# A nanobody against aminodeoxychorismate/anthranilate synthase component II

Bacterial target: MKKILVVDNFDSFTFNLVHLLREFEGISVLVRRNNVVEPREAEQADGVVLSPGPGLPKEAGRMPEIVRSFQGKIPFLGVCLGHQAIAEACGAKLKNLDQVMHGVESEIRILDSQDPLYRDVPEVITVGRYHSWVVDPDTLPSCLTVTAIDDSENIMSFRHNEDSLFGVQYHPESIMTPLGAGVLNSWLQSEVFSR

Starting nanobody: QVQLVESGGGLVQPGGSLRLSCAASGFTFSEYVMSWVRQAPGEGFEWVSSILATGKTYDGDSAKGRFTTSRDDAKNTLYLQMSNLQPEDTGVYYCATFVPGGGGNGYHSWGQGTQVTVSS

Computed backbone of the complex, before any changes:
């Protein structure tokens, strides 16, 4: 039984993410809002998922502290705001989009079919996007490898080269992301959790 | 100010039909994805459907084949036509849209909901 801590960043639709995770075999999910999550809850988890949420990572309660304290110690997957938080923790900066993604379907291209997130998906997949900010690619540190991009070459996912840190800017839990469950399951079943 | 107001809920017998409406204001409705979400008594929320600005729809598993989502951009109104309703469809139905943030990421805004009760 893998114990997954979801740090809930007050996204109203986090319920889809939690529901999806709970449907996988051998997965137990603990949900904690970012303002009450305790470090020992992350320490006791087999992995951490950082939910979407409003604002910027610095405004998301104890989420940045959880990332700083446990990167390199347990697997992380950051979704939307959580993706941005992991990137910032690694030294990247964020930038505002010219055009806000307010519930938009888009295609993304998978750059590494061997990545733990993408072993079971085609090279191009459709994703749902709900965000105003992205990781600025000009500031991406060398410790992060981009694993997916959109048509404008915005970063849509990344991995850390050494630590088990993964981010997706899109919403795998969205019904506009038909293959999103597959991405989450690939991460959960990967060697990332064989430590 | 984004404002979403659902209506059209009520009591129906199993196999019956209802049409829900969501009146929207405070944003350029025609450019936004709109979603229906429901909550059954004692249960969590379930994403029922989404309809893109283009009119393309995504239906959750519970909605496929029974519910039709549509929009009238001239009236700023989202619709859910429900047919062959069953007791499991009982719940509060909400419409929702994403509200962009200027200084950070945005959030989903919800209406107050409309009650649907399917009972003999």
């Amino acid at each position: 039984m893998k114990k997954i801590l979801v740090v809930d960043n007050f996204d109203s639709f986090t319920f889809n993410l939690v529901h999806l995770l709970r449907e996988f075999e051998g997965i137990s999910v603990l949900v904690r809002r970012n303002n009450v999550v305790e470090p020992r809850e992350a320490e006791q988890a087999d992995g951490v998922v950082l939910s979407p949420g409003p604002g910027l990572p610095k405004e998301a309660g104890r989420m940045p502290e959880i990332v700083r304290s446990f990167q390199g110690k347990i697997p992380f997957l950051g979704v939307c705001l959580g993706h941005q938080a992991i990137a910032e923790a690694c030294g990247a900066k964020l930038k505002n989009l010219d055009q806000v993604m307010h519930g938009v379907e888009s295609e993304i291209r998978i750059l590494d079919s061997q990545d733990p997130l993408y072993r079971d998906v085609p090279e191009v997949i459709t994703v749902g996007r709900y965000h105003s900010w992205v990781v600025d690619p000009d500031t991406l540190p060398s410790c992060l490898t981009v694993t997916a991009i959109d048509d404008s070459e915005n970063i849509m996912s990344f991995r850390h080269n050494e630590d088990s840190l993964f981010g997706v800017q899109y919403h795998p839990e969205s019904i506009m992301t038909p293959l999103g469950a597959g991405v989450l399951n690939s991460w959960l079943q990967s060697e990332v959790f064989s430590r | 100010q984004v404002q979403l107001v659902e209506s059209g809920g009520g009591l129906v017998q199993p196999g019956g039909s209802l049409r829900l409406s969501c009146a929207a204001s405070g944003f350029t409705f025609s450019e936004y994805v709109m979603s229906w979400v429901r909550q059954a008594p004692g249960e969590g929320f379930e994403w029922v459907s989404s309809i893109l600005a283009t009119g393309k729809t995504y239906d959750g598993d519970s909605a496929k084949g029974r519910f039709t989502t549509s929009r009238d951009d001239a009236k700023n109104t989202l619709y859910l036509q429900m047919s062959n309703l069953q007791p499991e469809d009982t719940g509060v139905y909400y419409c929702a849209t994403f509200v962009p943030g200027g200084g950070g990421n945005g959030y989903h805004s919800w209406g107050q909901g409309t009650q649907v009760t399917v009972s003999s």

The site ran from a target helix carrying F13 and F15, across strands bearing H102, E105 and Y130, to loops around P54, W133 and M176. The binder's framework covered the helix, CDR1 lay against target H102 and G103, CDR2 met target E105 and M176, and CDR3 reached toward target P54 and W133. Numbering is sequential along each chain.

All structures and outcomes were computed rather than measured, each effect coming from a comparison of predicted interfaces. Every round mutated the template, meaning the best design so far.

## 1. V33L and F98I

With V33L and F98I, predicted binding weakened greatly relative to the template. Binder V33 in CDR1 had rested on target G103, and F98 in CDR3 on target H102 and Y130. The variant had no reliable placement. Losing a flat ring between two aromatic target residues may have mattered, but neither mutation was isolated.

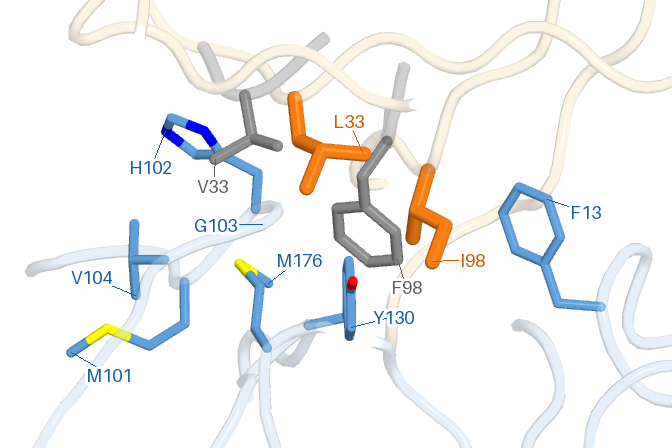
V33L and F98I near target H102, G103 and Y130, with old side chains gray, new ones orange and target residues blue. Dashes in these pictures mark polar contacts in a single prediction; the text goes by what most predictions agree on, which may be fewer bonds.

## 2. G102Y

The G102Y change seemed to do nothing for predicted binding. This CDR3 glycine had no consistent contact, and tyrosine only grazed target W133, probably burying too little surface to count.

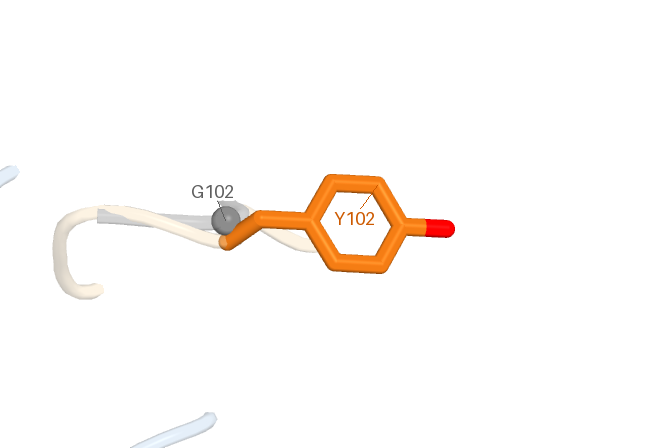
G102Y, with no target residue close enough to draw.

## 3. G102R

G102R yielded a binder predicted to be about equivalent to the template. Like glycine, arginine found no lasting partner, suggesting an exposed position with room for large side chains. The starting design remained the template.

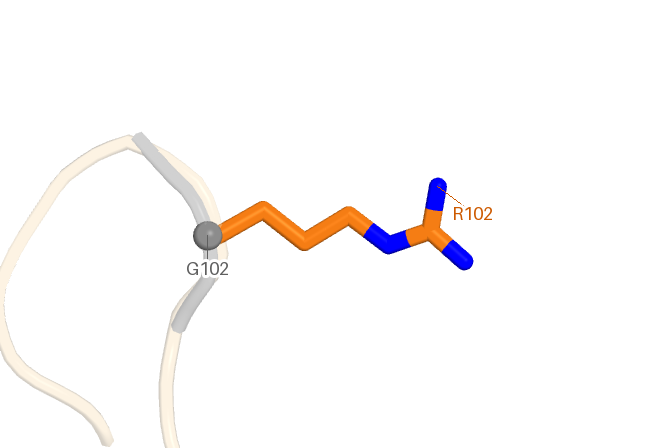
G102R, with no target residue near enough to show.

## 4. F98Y, G102R and N105E

With F98Y, G102R and N105E, predicted binding improved, and this became the template. Binder Y98 kept the ring contacts with target H102 and Y130, while R102 merely brushed target W133.

Binder N105 had nestled against target P54 and W133, hydrogen bonding to Q84 and the backbones of G55, S132 and W133. Glutamate gave up the side-chain bond to G55, kept the rest and added packing against target Q84 and H131. Its longer reach and carboxylate plausibly suited a pocket lined with hydrogen-bond donors, though its share of the gain was not isolated.

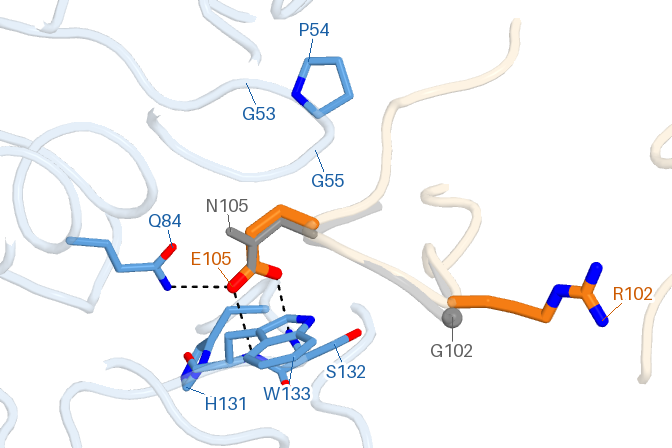
N105E and G102R, with target P54, G55, Q84, H131, S132 and W133.

## 5. E31D

The E31D change seemed to hurt predicted binding badly, and no dependable complex emerged. In the starting design, this CDR1 residue had bonded to target H102 through its backbone, which aspartate could also do. The contacts did not explain the loss.

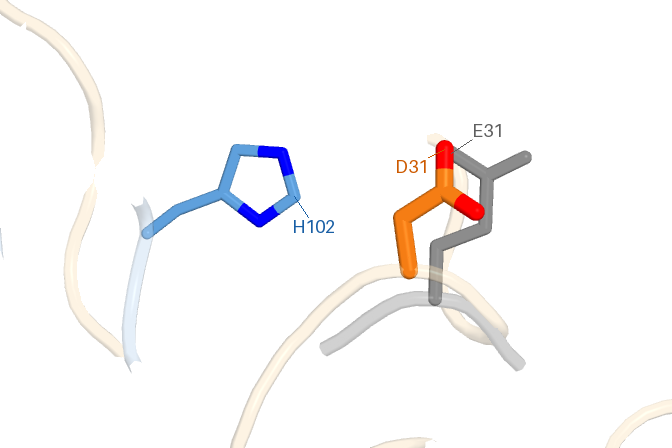
E31D beside target H102.

## 6. V33A, S35N and Y58F

V33A, S35N and Y58F together yielded a binder predicted to be looser. In CDR1, A33 still touched target G103 and N35 still touched target F13. In CDR2, F58 kept its packing against target E105, I175 and M176 but lacked the hydroxyl that had bonded to target E105. That lost bond was a plausible cause, although the CDR1 mutations could have contributed.

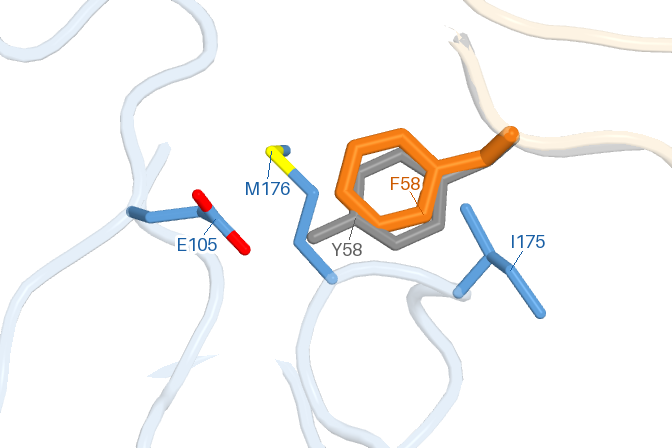
Y58F beside target E105, I175 and M176.

## 7. Y32E and G106D

With Y32E and G106D, predicted binding weakened sharply, and the binder's position became uncertain. Binder Y32 had leaned on target H102, and G106 had skimmed target G53 and P54. Removing the ring could have cost packing, while aspartate might have crowded the CDR3 loop or repelled the binder's adjacent E105.

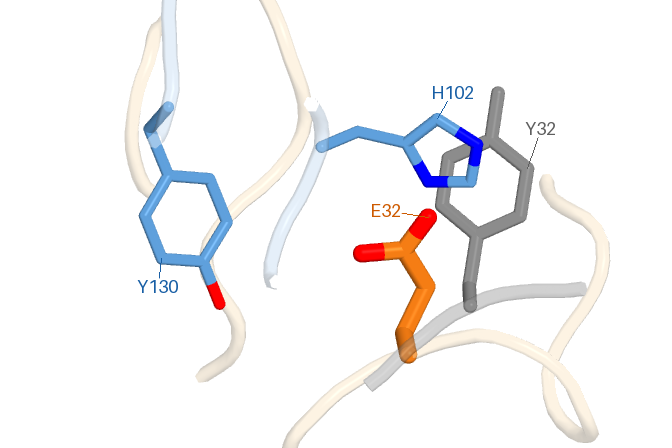
Y32E near target H102 and Y130.

## 8. L52Y and G106A

The L52Y and G106A changes seemed to hurt predicted binding severely, leaving no trustworthy complex. Binder L52 had fitted against target E105 and M176, where tyrosine may have been too bulky. Alternatively, position 106, beside target G53 and P54, may have needed glycine's small size and flexibility.

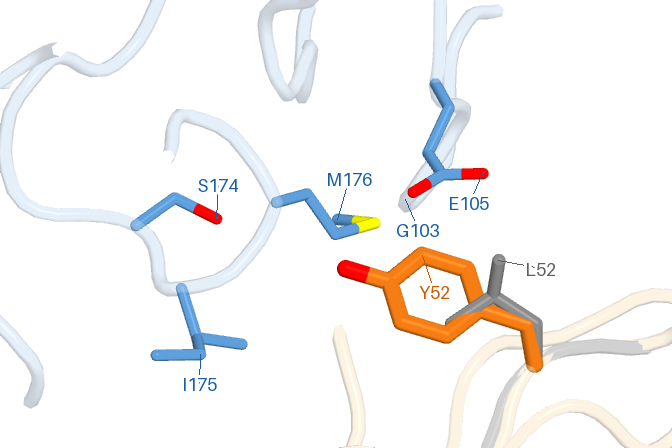
L52Y laid onto the earlier design's pose, near target G103, E105 and M176.

## 9. S35G, Y98N and G104A

S35G, Y98N and G104A yielded a binder predicted to be far looser, with no settled orientation. Binder S35 had touched target F13, Y98 had lain against target H102 and Y130, and G104 had lightly met target G55, L56, S132 and W133. Ring loss at 98 echoed round 1, but altered flexibility at the other positions could also have been responsible.

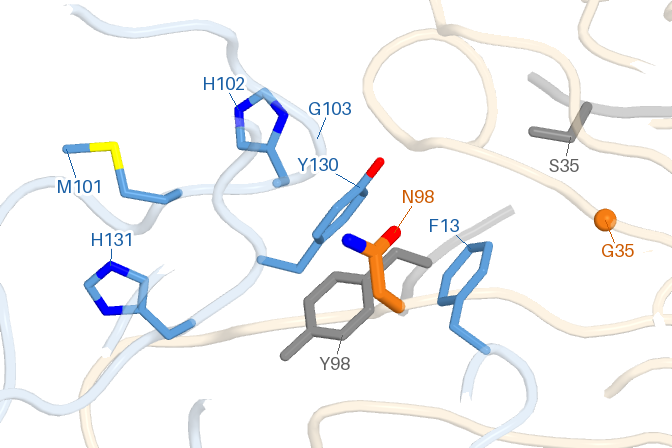
Y98N and S35G near target F13, H102 and Y130.

## 10. Y32R, P100V and Y107W

With Y32R, P100V and Y107W, predicted binding weakened greatly. Binder R32 still met target H102, and W107 lost tyrosine's faint contact with target P54. Binder V100 added target Y130, H131 and S132 to proline's contact with target V100. Binder G101 gained a hydrogen bond to target S132, and R102 gained bonds to target N96 and L97.

However, binder V37 and A96 came away from target F13, and Y98 from target H102. The new loop contacts apparently could not compensate for a disturbed core.

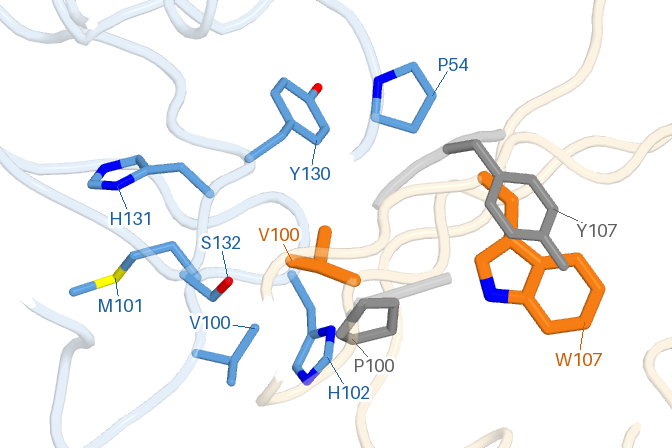
P100V and Y107W near target P54, V100, Y130, H131 and S132.

## 11. Y98I and P100L

The Y98I and P100L changes seemed very harmful to predicted binding, and the binder could not be placed with confidence. They removed the ring facing target H102 and Y130 and the proline touching target V100. Proline restrains the backbone, so CDR3 may have lost both packing and shape.

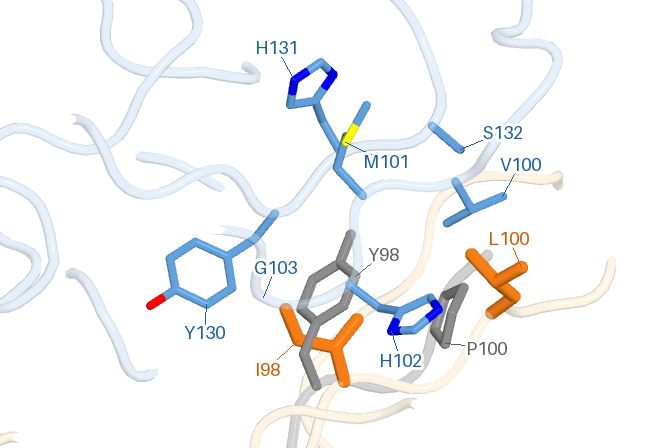
Y98I and P100L near target V100, H102 and Y130.

## 12. A96P

A96P yielded a binder predicted to be much looser. Alanine at the base of CDR3 had touched target F13, whereas proline had no consistent contact. Farther away, binder K56 lost its salt bridge to target E105, and Y58 its packing against target E105 and M176. Proline lacks a backbone NH, and may have distorted the strand enough to shift the whole binder.

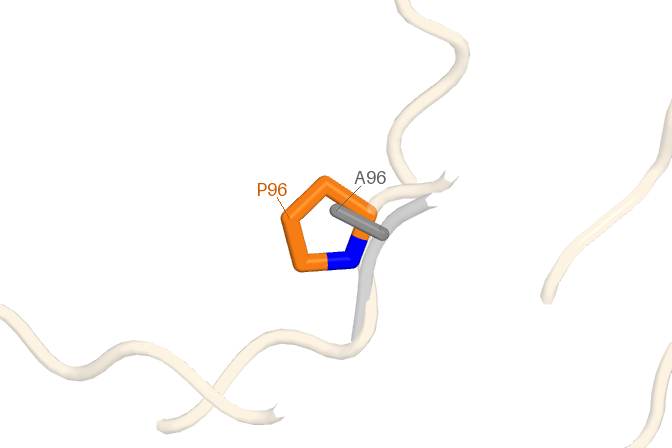
A96P, with the old binder laid onto the new pose and no target residue close enough to draw.

## 13. H108W

With H108W, predicted binding improved, and the mutation joined the template. Histidine in CDR3 had rested against target F13 and Y130. Tryptophan kept both contacts, reached target S12 and hydrogen bonded to target D11. The indole probably suited this spot by offering a broader face to the aromatic residues and an NH to the aspartate.

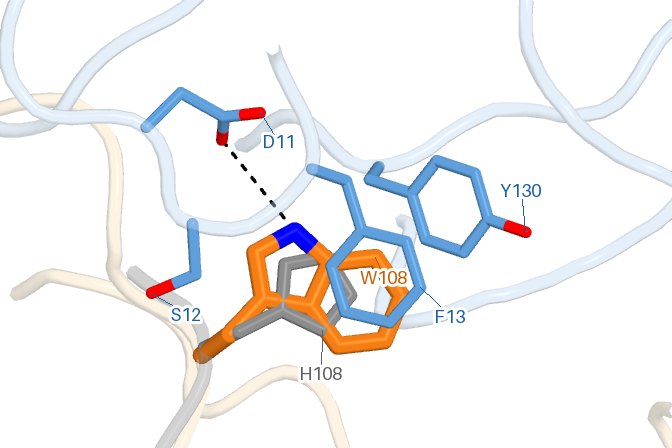
H108W among target D11, S12, F13 and Y130.

## 14. V33M and G101S

The V33M and G101S changes seemed to help predicted binding, and both were carried forward. Binder V33 by then touched target G103 and M176, as did methionine, whose flexible chain may have fitted more snugly. Binder S101 turned glycine's glancing contact with target S132 into a hydrogen bond from its own backbone.

Binder R102 also gained bonds to target N96, L97 and D98, while W108 lost its contact with target S12. Similar CDR3 bonds had appeared in round 10, but here the contacts with target F13 and H102 survived. Neither mutation could be credited alone.

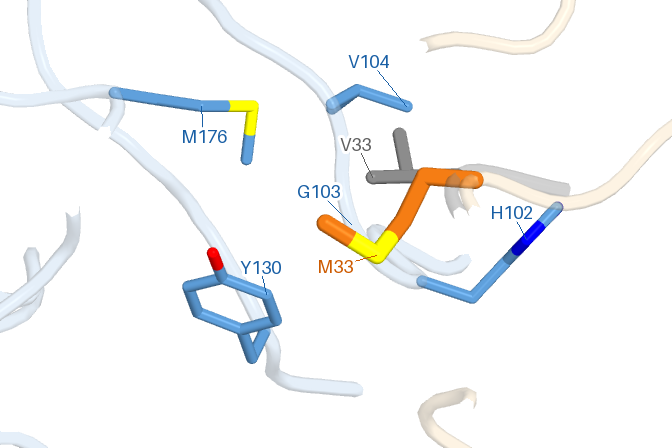
V33M near target H102, G103 and M176.

## 15. Y32L and E105T

Y32L and E105T yielded a binder predicted to be far looser. Binder L32 still touched target H102. Binder T105 stayed near target G53, P54 and G55 but lost glutamate's links to target Q84, H131, S132 and W133. New hydrogen bonds from binder E31, R102 and G104 did not rescue it. Threonine was probably too short to span the pocket, though Y32L may have shared the blame.

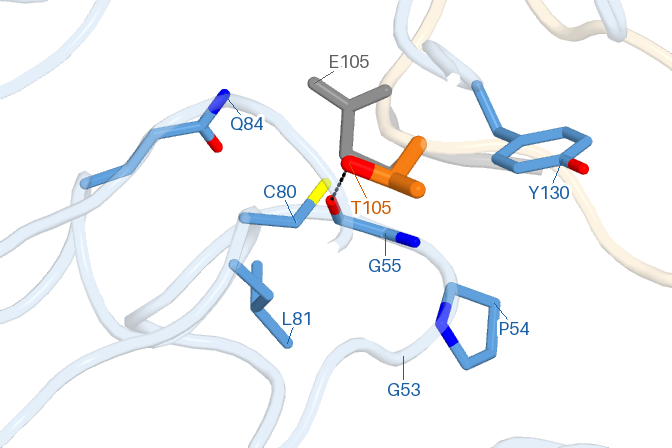
E105T near target G53, P54, G55 and Q84.

## 16. M33L, Y98G and E105L

With M33L, Y98G and E105L, predicted binding fell steeply, and no convincing complex formed. Glycine removed binder Y98's packing against target H102 and Y130, along with a hydrogen bond it had by then formed to the Y130 backbone. Leucine at 105 could not supply glutamate's side-chain bonds, and leucine at 33 changed the shape facing target G103 and M176. Any of these could have contributed.

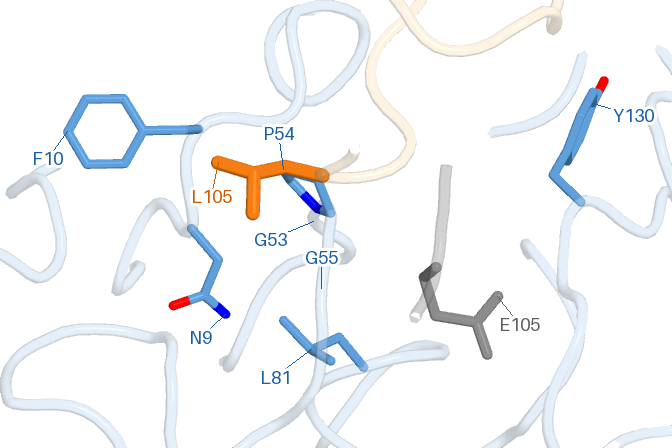
E105L laid onto the earlier design's pose, near target P54, G55 and L81.

## 17. Y32F and L52K

The Y32F and L52K changes seemed to hurt predicted binding. Binder F32 kept the contact with target H102. Binder K52 traded leucine's packing against target E105 and M176 for a salt bridge to that glutamate. Binder W108 regained target S12, but framework W47 lost target F13, N16 and S174. An extra charge pair, with binder K56 already serving target E105, may have been worth less than the lost packing.

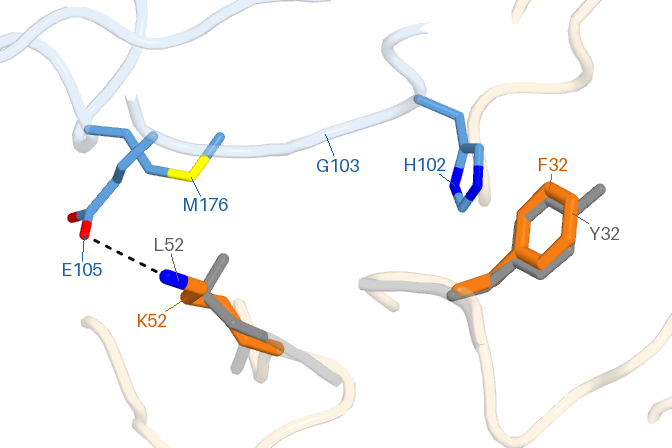
L52K and Y32F near target H102, G103, E105 and M176.

## The final design

The best design came from round 14 and carried V33M, F98Y, G101S, G102R, N105E and H108W. It was predicted to bind far better than the start, with a confidently modelled interface.

Final sequence: QVQLVESGGGLVQPGGSLRLSCAASGFTFSEYMMSWVRQAPGEGFEWVSSILATGKTYDGDSAKGRFTTSRDDAKNTLYLQMSNLQPEDTGVYYCATYVPSRGGEGYWSWGQGTQVTVSS

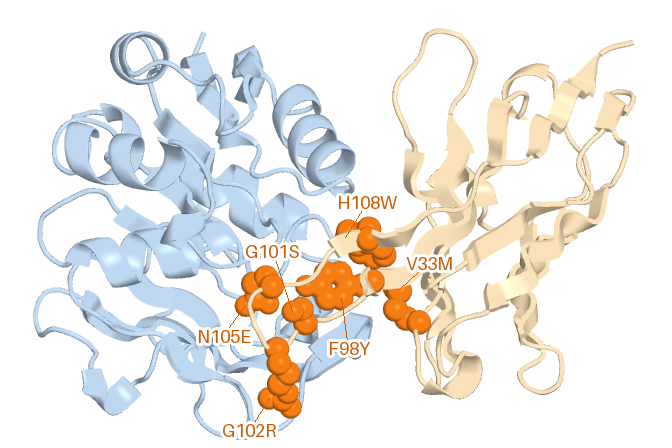
The whole final complex, with the target pale blue, the binder pale orange and side chains that differ from the start as orange spheres.

## What this target wants

The predictions favored hydrophobic cover over target F13 and F15, supplied by binder V37, F45, W47, A96 and W110. The clearest single gain was tryptophan at binder 108, spanning target F13 and Y130 and bonding to D11.

Around target H102 and Y130, the favored designs kept Y32 and an aromatic ring at 98. At target E105 and M176, they combined nonpolar L52 and M33 with K56's charge and Y58's hydroxyl. The pocket at target Q84, S132 and W133 appeared to want a polar residue with enough reach at binder 105, with glutamate in the best design. Binder 102 tolerated large side chains, and arginine there made hydrogen bonds only alongside other mutations.

The predictions argued directly against A96P and E31D. Evidence from combined mutations also discouraged nonaromatic residues at 98, threonine or leucine at 105, and replacing Y32, L52, P100, G104 or G106. New peripheral bonds did not rescue designs that lost core contacts.